# Designing a minibinder for a Pseudomonadota SH3 domain-containing protein

The target is an SH3 domain-containing protein from Pseudomonadota.

Target sequence: MHYIFPDGTFVIATKSYQRFYDDPIVLKAGEAALPIGGKETDIEGWLWCRGDDGREGWVPESWLRQDGSRRIAIRDYNAIELSVASGDRLALIFSEGGYLFCRSREGETGWLPDGIMRLDAGN

Starting binder sequence: GEFTRLTAFGGALARILAEKLDVDDQEIIITIYPKSDGYDFELEYTHRDDGGEEEQRSVRFIDPDLTLSDEEKRAIIDRAIAAL

Predicted starting complex, target first:
């Protein structure tokens, strides 16, 4: 299942959040991601992967098709997170596995944990 | 929290819809429409006819009660299917 929101949907950060990874995995559709052992602990529905360029990061399982021991991205993917201050307002694009993919006022896109976000009521 | 309630509700509807229509629940797209005093849910699924043709179809639920029981969720899904 995929959860999407119509254009013009906004969220507000209820807490500050500092991203942890500055240069995580990026995949184009058709690129391989290698699931790496020892990452079964943190996020249900996500795999810790290494790309061909050596960058690593969390990738949603639903964005990967299986090809033997490899996973192939079915669409373009960037694992980058955003950093936000409490009260920041962002455009909401979609939700995946406890995270929101958002666009900042400056036009940057990235992931945020949904537990620190609320819908901007009425808009 | 809020997103957990919305995704749990939409996901429960999608699983019931998939069961009753015999479609893959992993392919269901759930659009959540926030409103000033509630939420609409739209569930999109792939219909396959006897000839193998695929068609995207959808059902929409206007401001459903997010506290509906499982039996009540099944009932609103049954009504939506009957209207197709």
């Amino acid at each position: 299942m995929h959860y999407i929101f119509p254009d013009g949907t906004f969220v507000i950060a209820t807490k500050s959040y500092q991203r942890f990874y500055d240069d995580p995995i990026v995949l184009k559709a058709g690129e391989a991601a290698l699931p790496i052992g020892g990452k079964e602990t943190d996020i249900e529905g996500w795999l810790w992967c290494r790309g061909d360029d050596g960058r690593e990061g969390w990738v949603p399982e639903s964005w990967l098709r299986q090809d033997g021991s490899r996973r192939i991205a079915i669409r373009d993917y960037n694992a980058i997170e955003l950093s936000v201050a409490s009260g920041d307002r962002l455009a909401l694009i979609f939700s995946e596995g406890g995270y929101l993919f958002c666009r900042s006022r400056e036009g940057e896109t990235g992931w945020l944990p949904d537990g620190i976000m609320r819908l901007d009521a009425g808009n | 929290g809020e997103f957990t309630r919305l995704t749990a509700f939409g996901g429960a509807l999608a699983r019931i819809l998939a069961e009753k229509l015999d479609v893959d629940d992993q392919e269901i797209i759930i659009t959540i429409y926030p409103k000033s005093d509630g939420y609409d849910f739209e569930l999109e699924y792939t219909h396959r006819d006897d000839g193998g043709e695929e068609e995207q179809r959808s059902v929409r639920f206007i401001d459903p009660d997010l506290t509906l029981s499982d039996e009540e969720k099944r009932a609103i899904i049954d009504r939506a299917i009957a209207a197709l």

All structures and binding changes here are computational predictions, not laboratory observations.

## The binder's first helix and the target's N-terminus

Problem: Is G10A predicted to be a gain-of-affinity substitution in the binder?

Solution: Yes, predicted affinity improves. The glycine only grazes target Y3, while alanine rests against it. The added methyl group probably fills a small gap, and alanine also favors helices. G10A is carried forward.

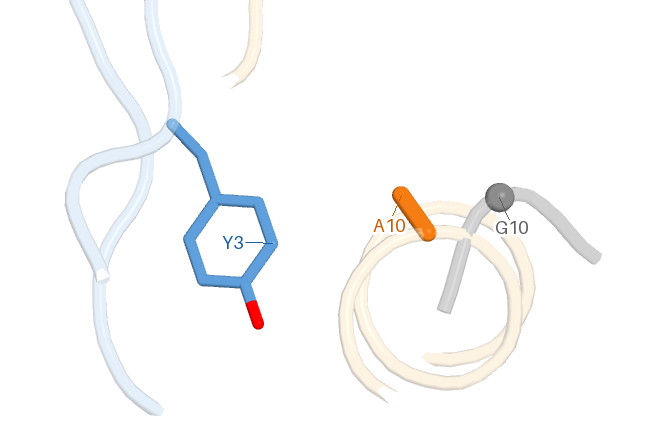
G10A beside target Y3, with the old side chain gray, the new one orange and target residues blue. Only one of the repeated predictions is pictured each time, with dashes for its possible hydrogen bonds; some don't hold up in repeat predictions, and the text doesn't count them.

Problem: What's the predicted binding outcome of G11E?

Solution: A large reduction. Binder G11 lies close to target M1 and Y3. Glutamate presses against M1, and binder R15 loses its own contact there. A long, charged side chain may crowd this greasy spot.

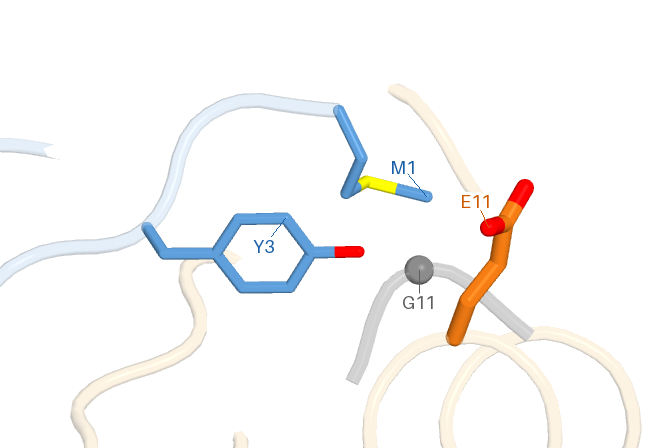
G11E with target M1 and Y3.

Problem: T7H+I30W: good idea or bad idea for predicted binding?

Solution: Bad idea in the model, where binding drops sharply. Binder H7 gains a hydrogen bond to target S95 but lacks threonine's backbone hydrogen bond to target Y3. W30, on the binder's first strand, still touches target M1 and Y3. Added bulk may be the trouble, but neither substitution can be blamed alone.

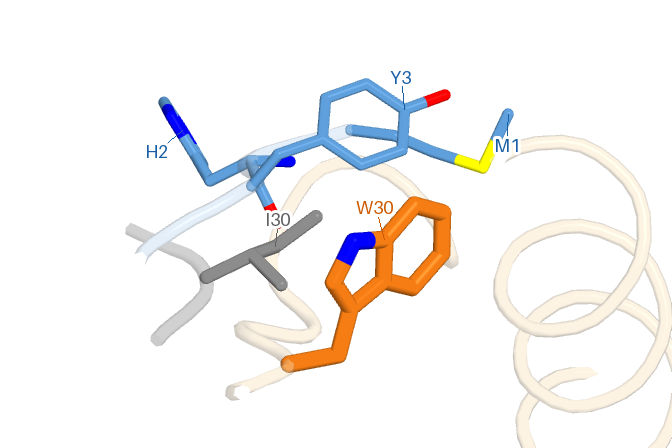
I30W with target M1, H2 and Y3.

## The first strand and its preceding loop

Problem: With I29A, is the binder predicted to become less sticky toward the target?

Solution: No, it comes out stickier. Binder I29 leans on target I4, whereas alanine makes no lasting contact. Elsewhere, binder F3 picks up target F5, I32 picks up Y3, and E2 gains a hydrogen bond to the backbone of L119, though some contacts with target M1 and D114 disappear. Trimming the side chain may let the binder settle differently. I29A joins G10A.

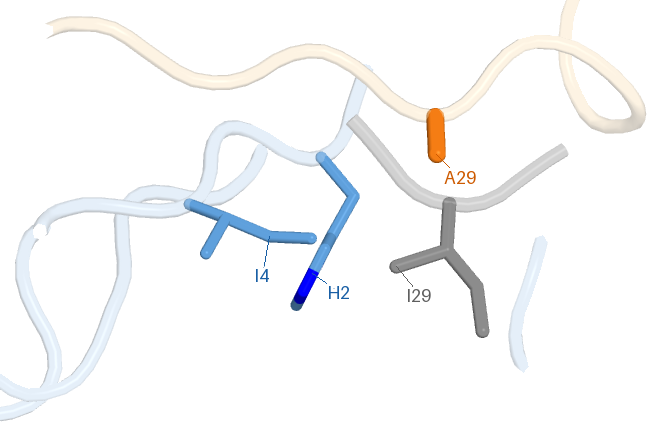
I29A with target H2 and I4.

Problem: In what direction, if any, would Q26Y move predicted binding?

Solution: Steeply downward. In the best design so far, this binder loop glutamine just brushes target S62, and tyrosine finds no steady partner. So faint a lost contact doesn't explain the drop.

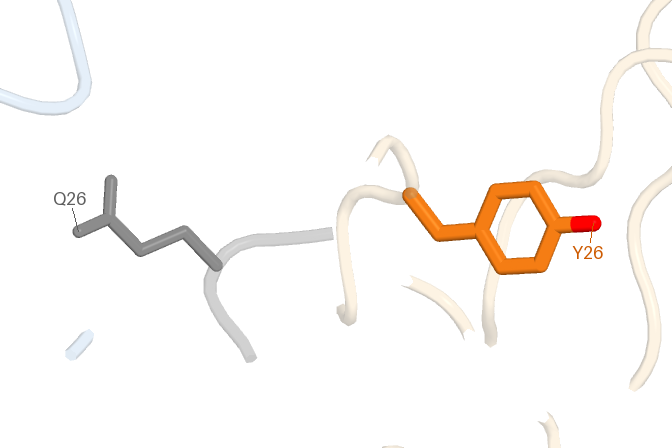
Q26Y with the old binder laid onto the new pose and no target residue close enough to draw.

Problem: Does the model make I32W a gain-of-affinity substitution?

Solution: No, predicted affinity falls heavily, and the binder cannot be placed reliably. Binder I32 nestles against target Y3 and F5 while its backbone hydrogen-bonds to that of I4. Tryptophan is probably too large for this strand pairing.

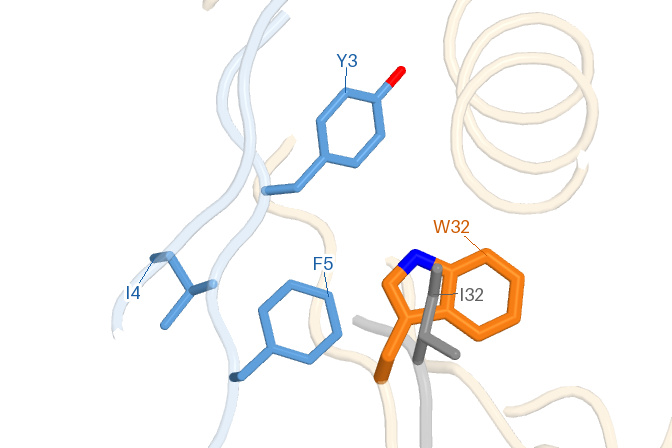
I32W with target Y3, I4 and F5.

Problem: What's the computed binding outcome of I30L?

Solution: A reduction. Both binder side chains touch target M1 and Y3, and the backbone pairing with I4 survives, so the contacts give no explanation. Isoleucine's branching near the backbone may suit a strand better.

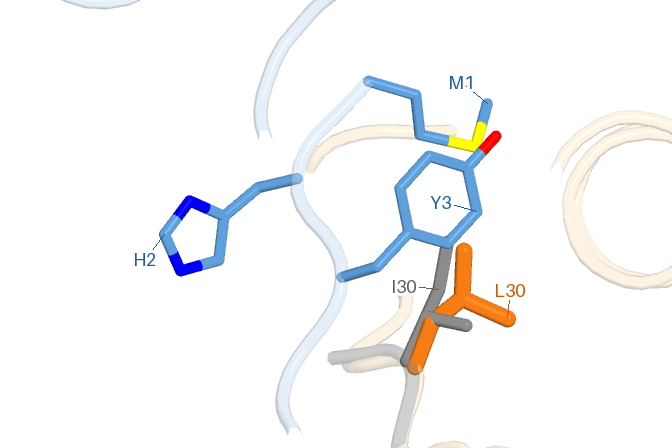
I30L with target M1, H2 and Y3.

## Near target D114

Problem: Is T4E+Q56R a good or bad idea for modelled binding?

Solution: A good one, as predicted affinity rises. In the best design so far, neither binder position holds a steady target contact. Afterward, helix residue E4 barely reaches target D114, and R56, on the third strand, still has no partner. Binder Y39 newly meets target L119, which may help, but neither substitution can take sole credit. Both are kept.

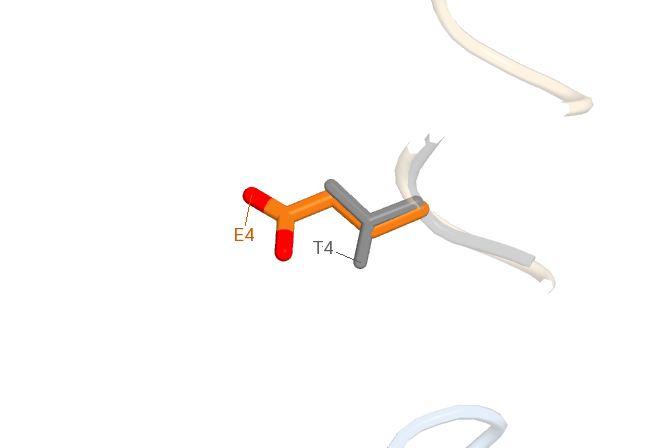
T4E, with no target residue close enough to draw.

Problem: Does F3N+T31V make the binder less sticky in the model?

Solution: Yes, it is predicted to be far less sticky, with no dependable pose. Binder F3 occupies a largely hydrophobic pocket formed by target F5, V11, L92, L100, D114, M117, R118 and L119, while binder T31 lies against target I4. Small, polar asparagine seems a poor filler for that pocket, although this candidate doesn't separate the substitutions.

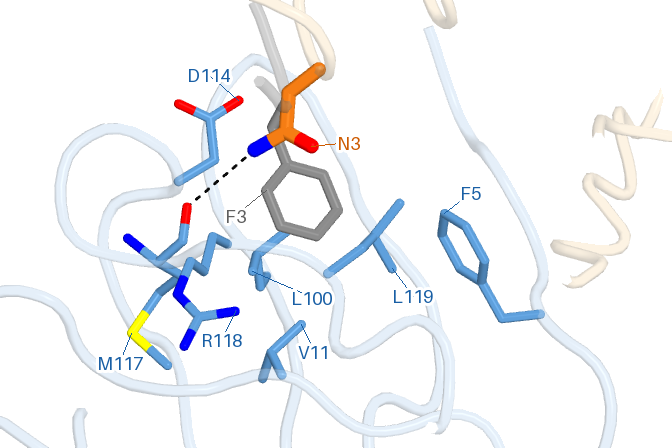
F3N with target F5, V11, L100, D114, M117, R118 and L119.

## The far end of the first strand

Problem: Which way, if any, would K35R move computed binding?

Solution: Neither way; it stays about the same. At this binder position, lysine and arginine both carry a positive charge and only skim target A121. The best design so far keeps K35.

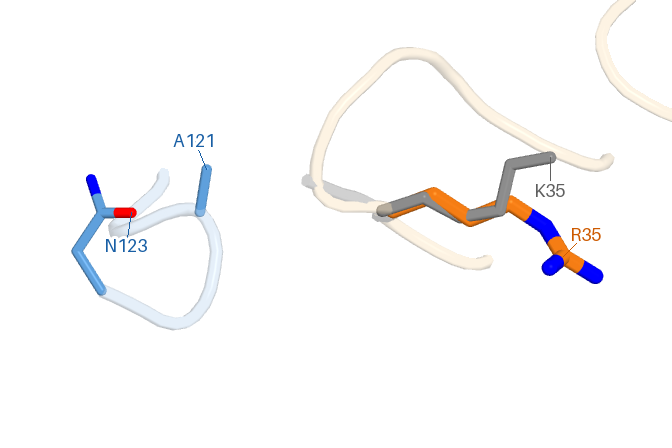
K35R with target A121 and N123.

Problem: Is D37E expected to be a gain-of-affinity substitution?

Solution: No, predicted affinity is essentially unchanged. Neither acidic side chain in this binder loop engages the target steadily, so D37 stays.

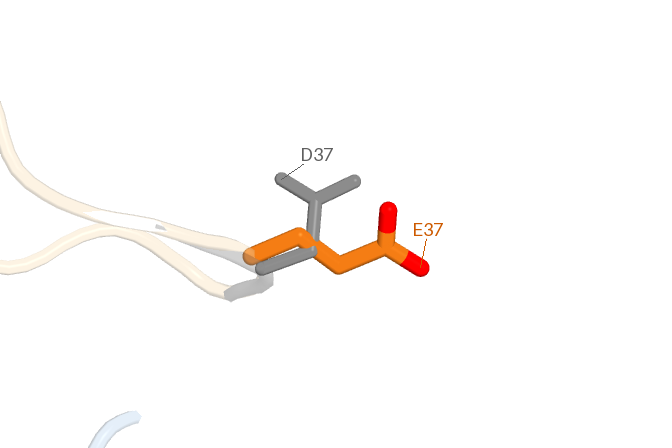
D37E, with no target residue close enough to draw.

## Around target L119

Problem: What's the modelled binding outcome of F3P?

Solution: A large reduction. Of the pocket that phenylalanine fills, proline touches only target M117 and R118. Binder P34 and Y39 let go of target L119, and binder E4 sits close to the like-charged target D114. The mostly vacant pocket is the likely cause.

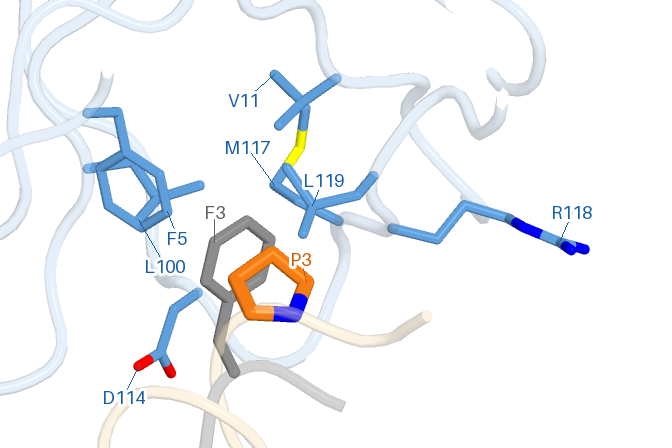
F3P with target F5, V11, L100, D114, M117, R118 and L119.

Problem: Y39F: good idea or bad idea, going by the prediction?

Solution: Neither, really. Predicted binding holds steady. Either ring, on the binder's second strand, rests on target L119, suggesting that the hydroxyl adds little. Y39 remains.

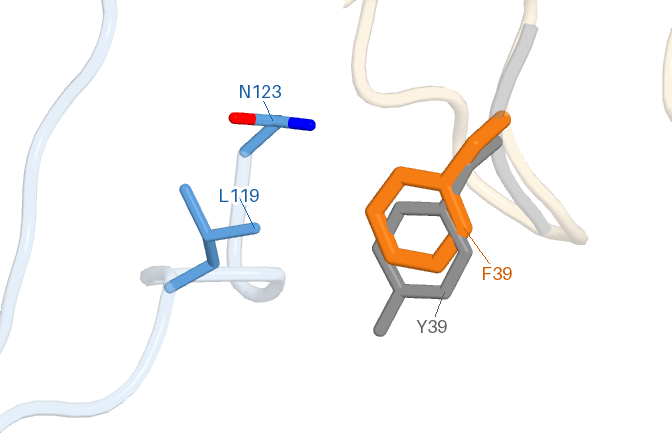
Y39F with target L119 and N123.

Problem: With E2F, is the binder expected to become less sticky?

Solution: Yes, much less sticky in the prediction, and its placement becomes uncertain. Binder E2 lies against target L119 and hydrogen-bonds to its backbone. Phenylalanine's side chain cannot make that bond, and its bulk may also interfere.

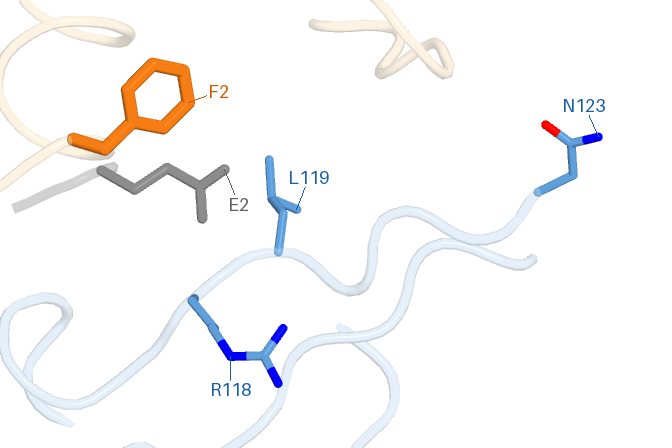
E2F with target R118, L119 and N123.

Problem: In what direction, if any, would F3Y+D37S move predicted binding?

Solution: Far downward. Binder Y3 hydrogen-bonds to target S95 but loses phenylalanine's contacts with V11, L92, M117 and R118, and binder E2 releases target L119. Binder S37, like the aspartate, has no steady partner. The hydroxyl plausibly shifts the ring within the pocket, though D37S cannot be ruled out.

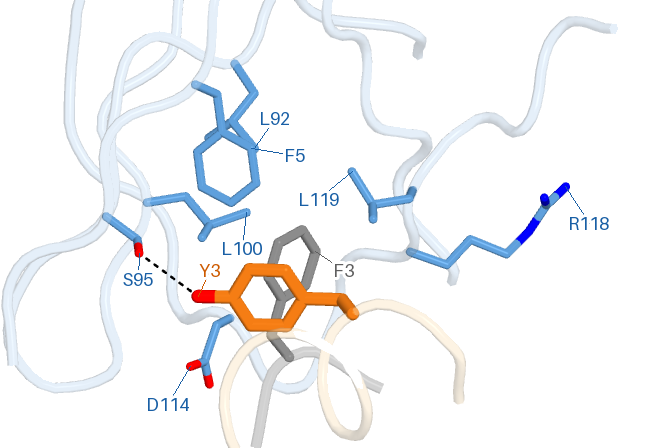
F3Y with target F5, L92, S95, L100, D114, R118 and L119.

Problem: Is F3I a gain-of-affinity substitution in the model?

Solution: No, it reduces predicted affinity. Isoleucine keeps target L100, M117, R118 and L119 but misses F5, V11, L92 and D114. It costs less than proline, consistent with a hydrophobic side chain partly filling the pocket.

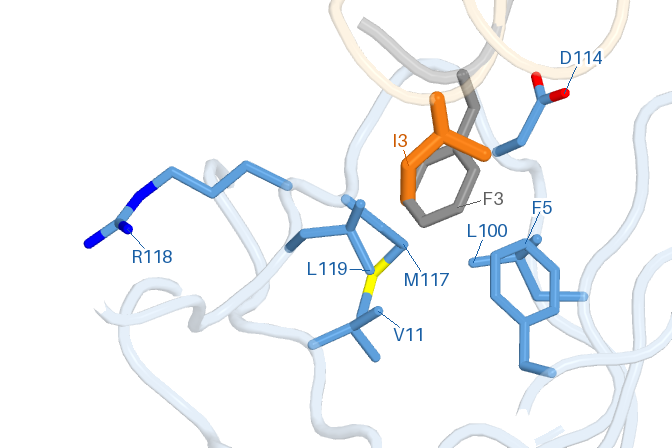
F3I with target F5, V11, L100, D114, M117, R118 and L119.

## What this target wants

The best design overall carries T4E+G10A+I29A+Q56R. It has a confidently modelled interface and is predicted to bind far better than the starting binder.

Final binder sequence: GEFERLTAFAGALARILAEKLDVDDQEIAITIYPKSDGYDFELEYTHRDDGGEEERRSVRFIDPDLTLSDEEKRAIIDRAIAAL

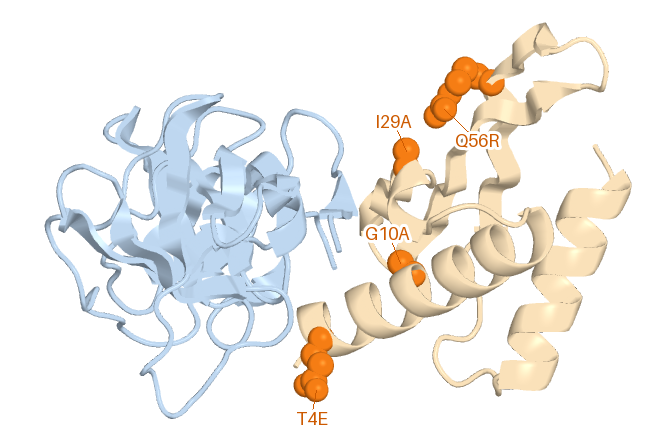
The final complex, with the target pale blue, the binder pale orange and side chains that differ from the start as orange spheres.

On the binder's first helix, the predictions favor phenylalanine at position 3 to fill the hydrophobic pocket, with E2 hydrogen-bonding to the backbone of target L119. Near target M1 and Y3, they favor compact residues: T7, A10 and G11.

On the binder's first strand, they favor isoleucine at 30 and 32, with backbones paired to target I4, and a small alanine at 29. Binder P34 and an aromatic ring at 39 cover target L119. The loop fares better with Q26 than tyrosine, and E4 and R56 are supported only as a pair. Binder positions 35 and 37 tolerate swaps that preserve charge.

The predictions argue against underfilling the F3 pocket, trading E2 for a bulky ring, or crowding the target's N-terminal segment with large side chains. A new hydrogen bond is no guarantee either, since both candidates that gain one to target S95 are predicted to bind far worse.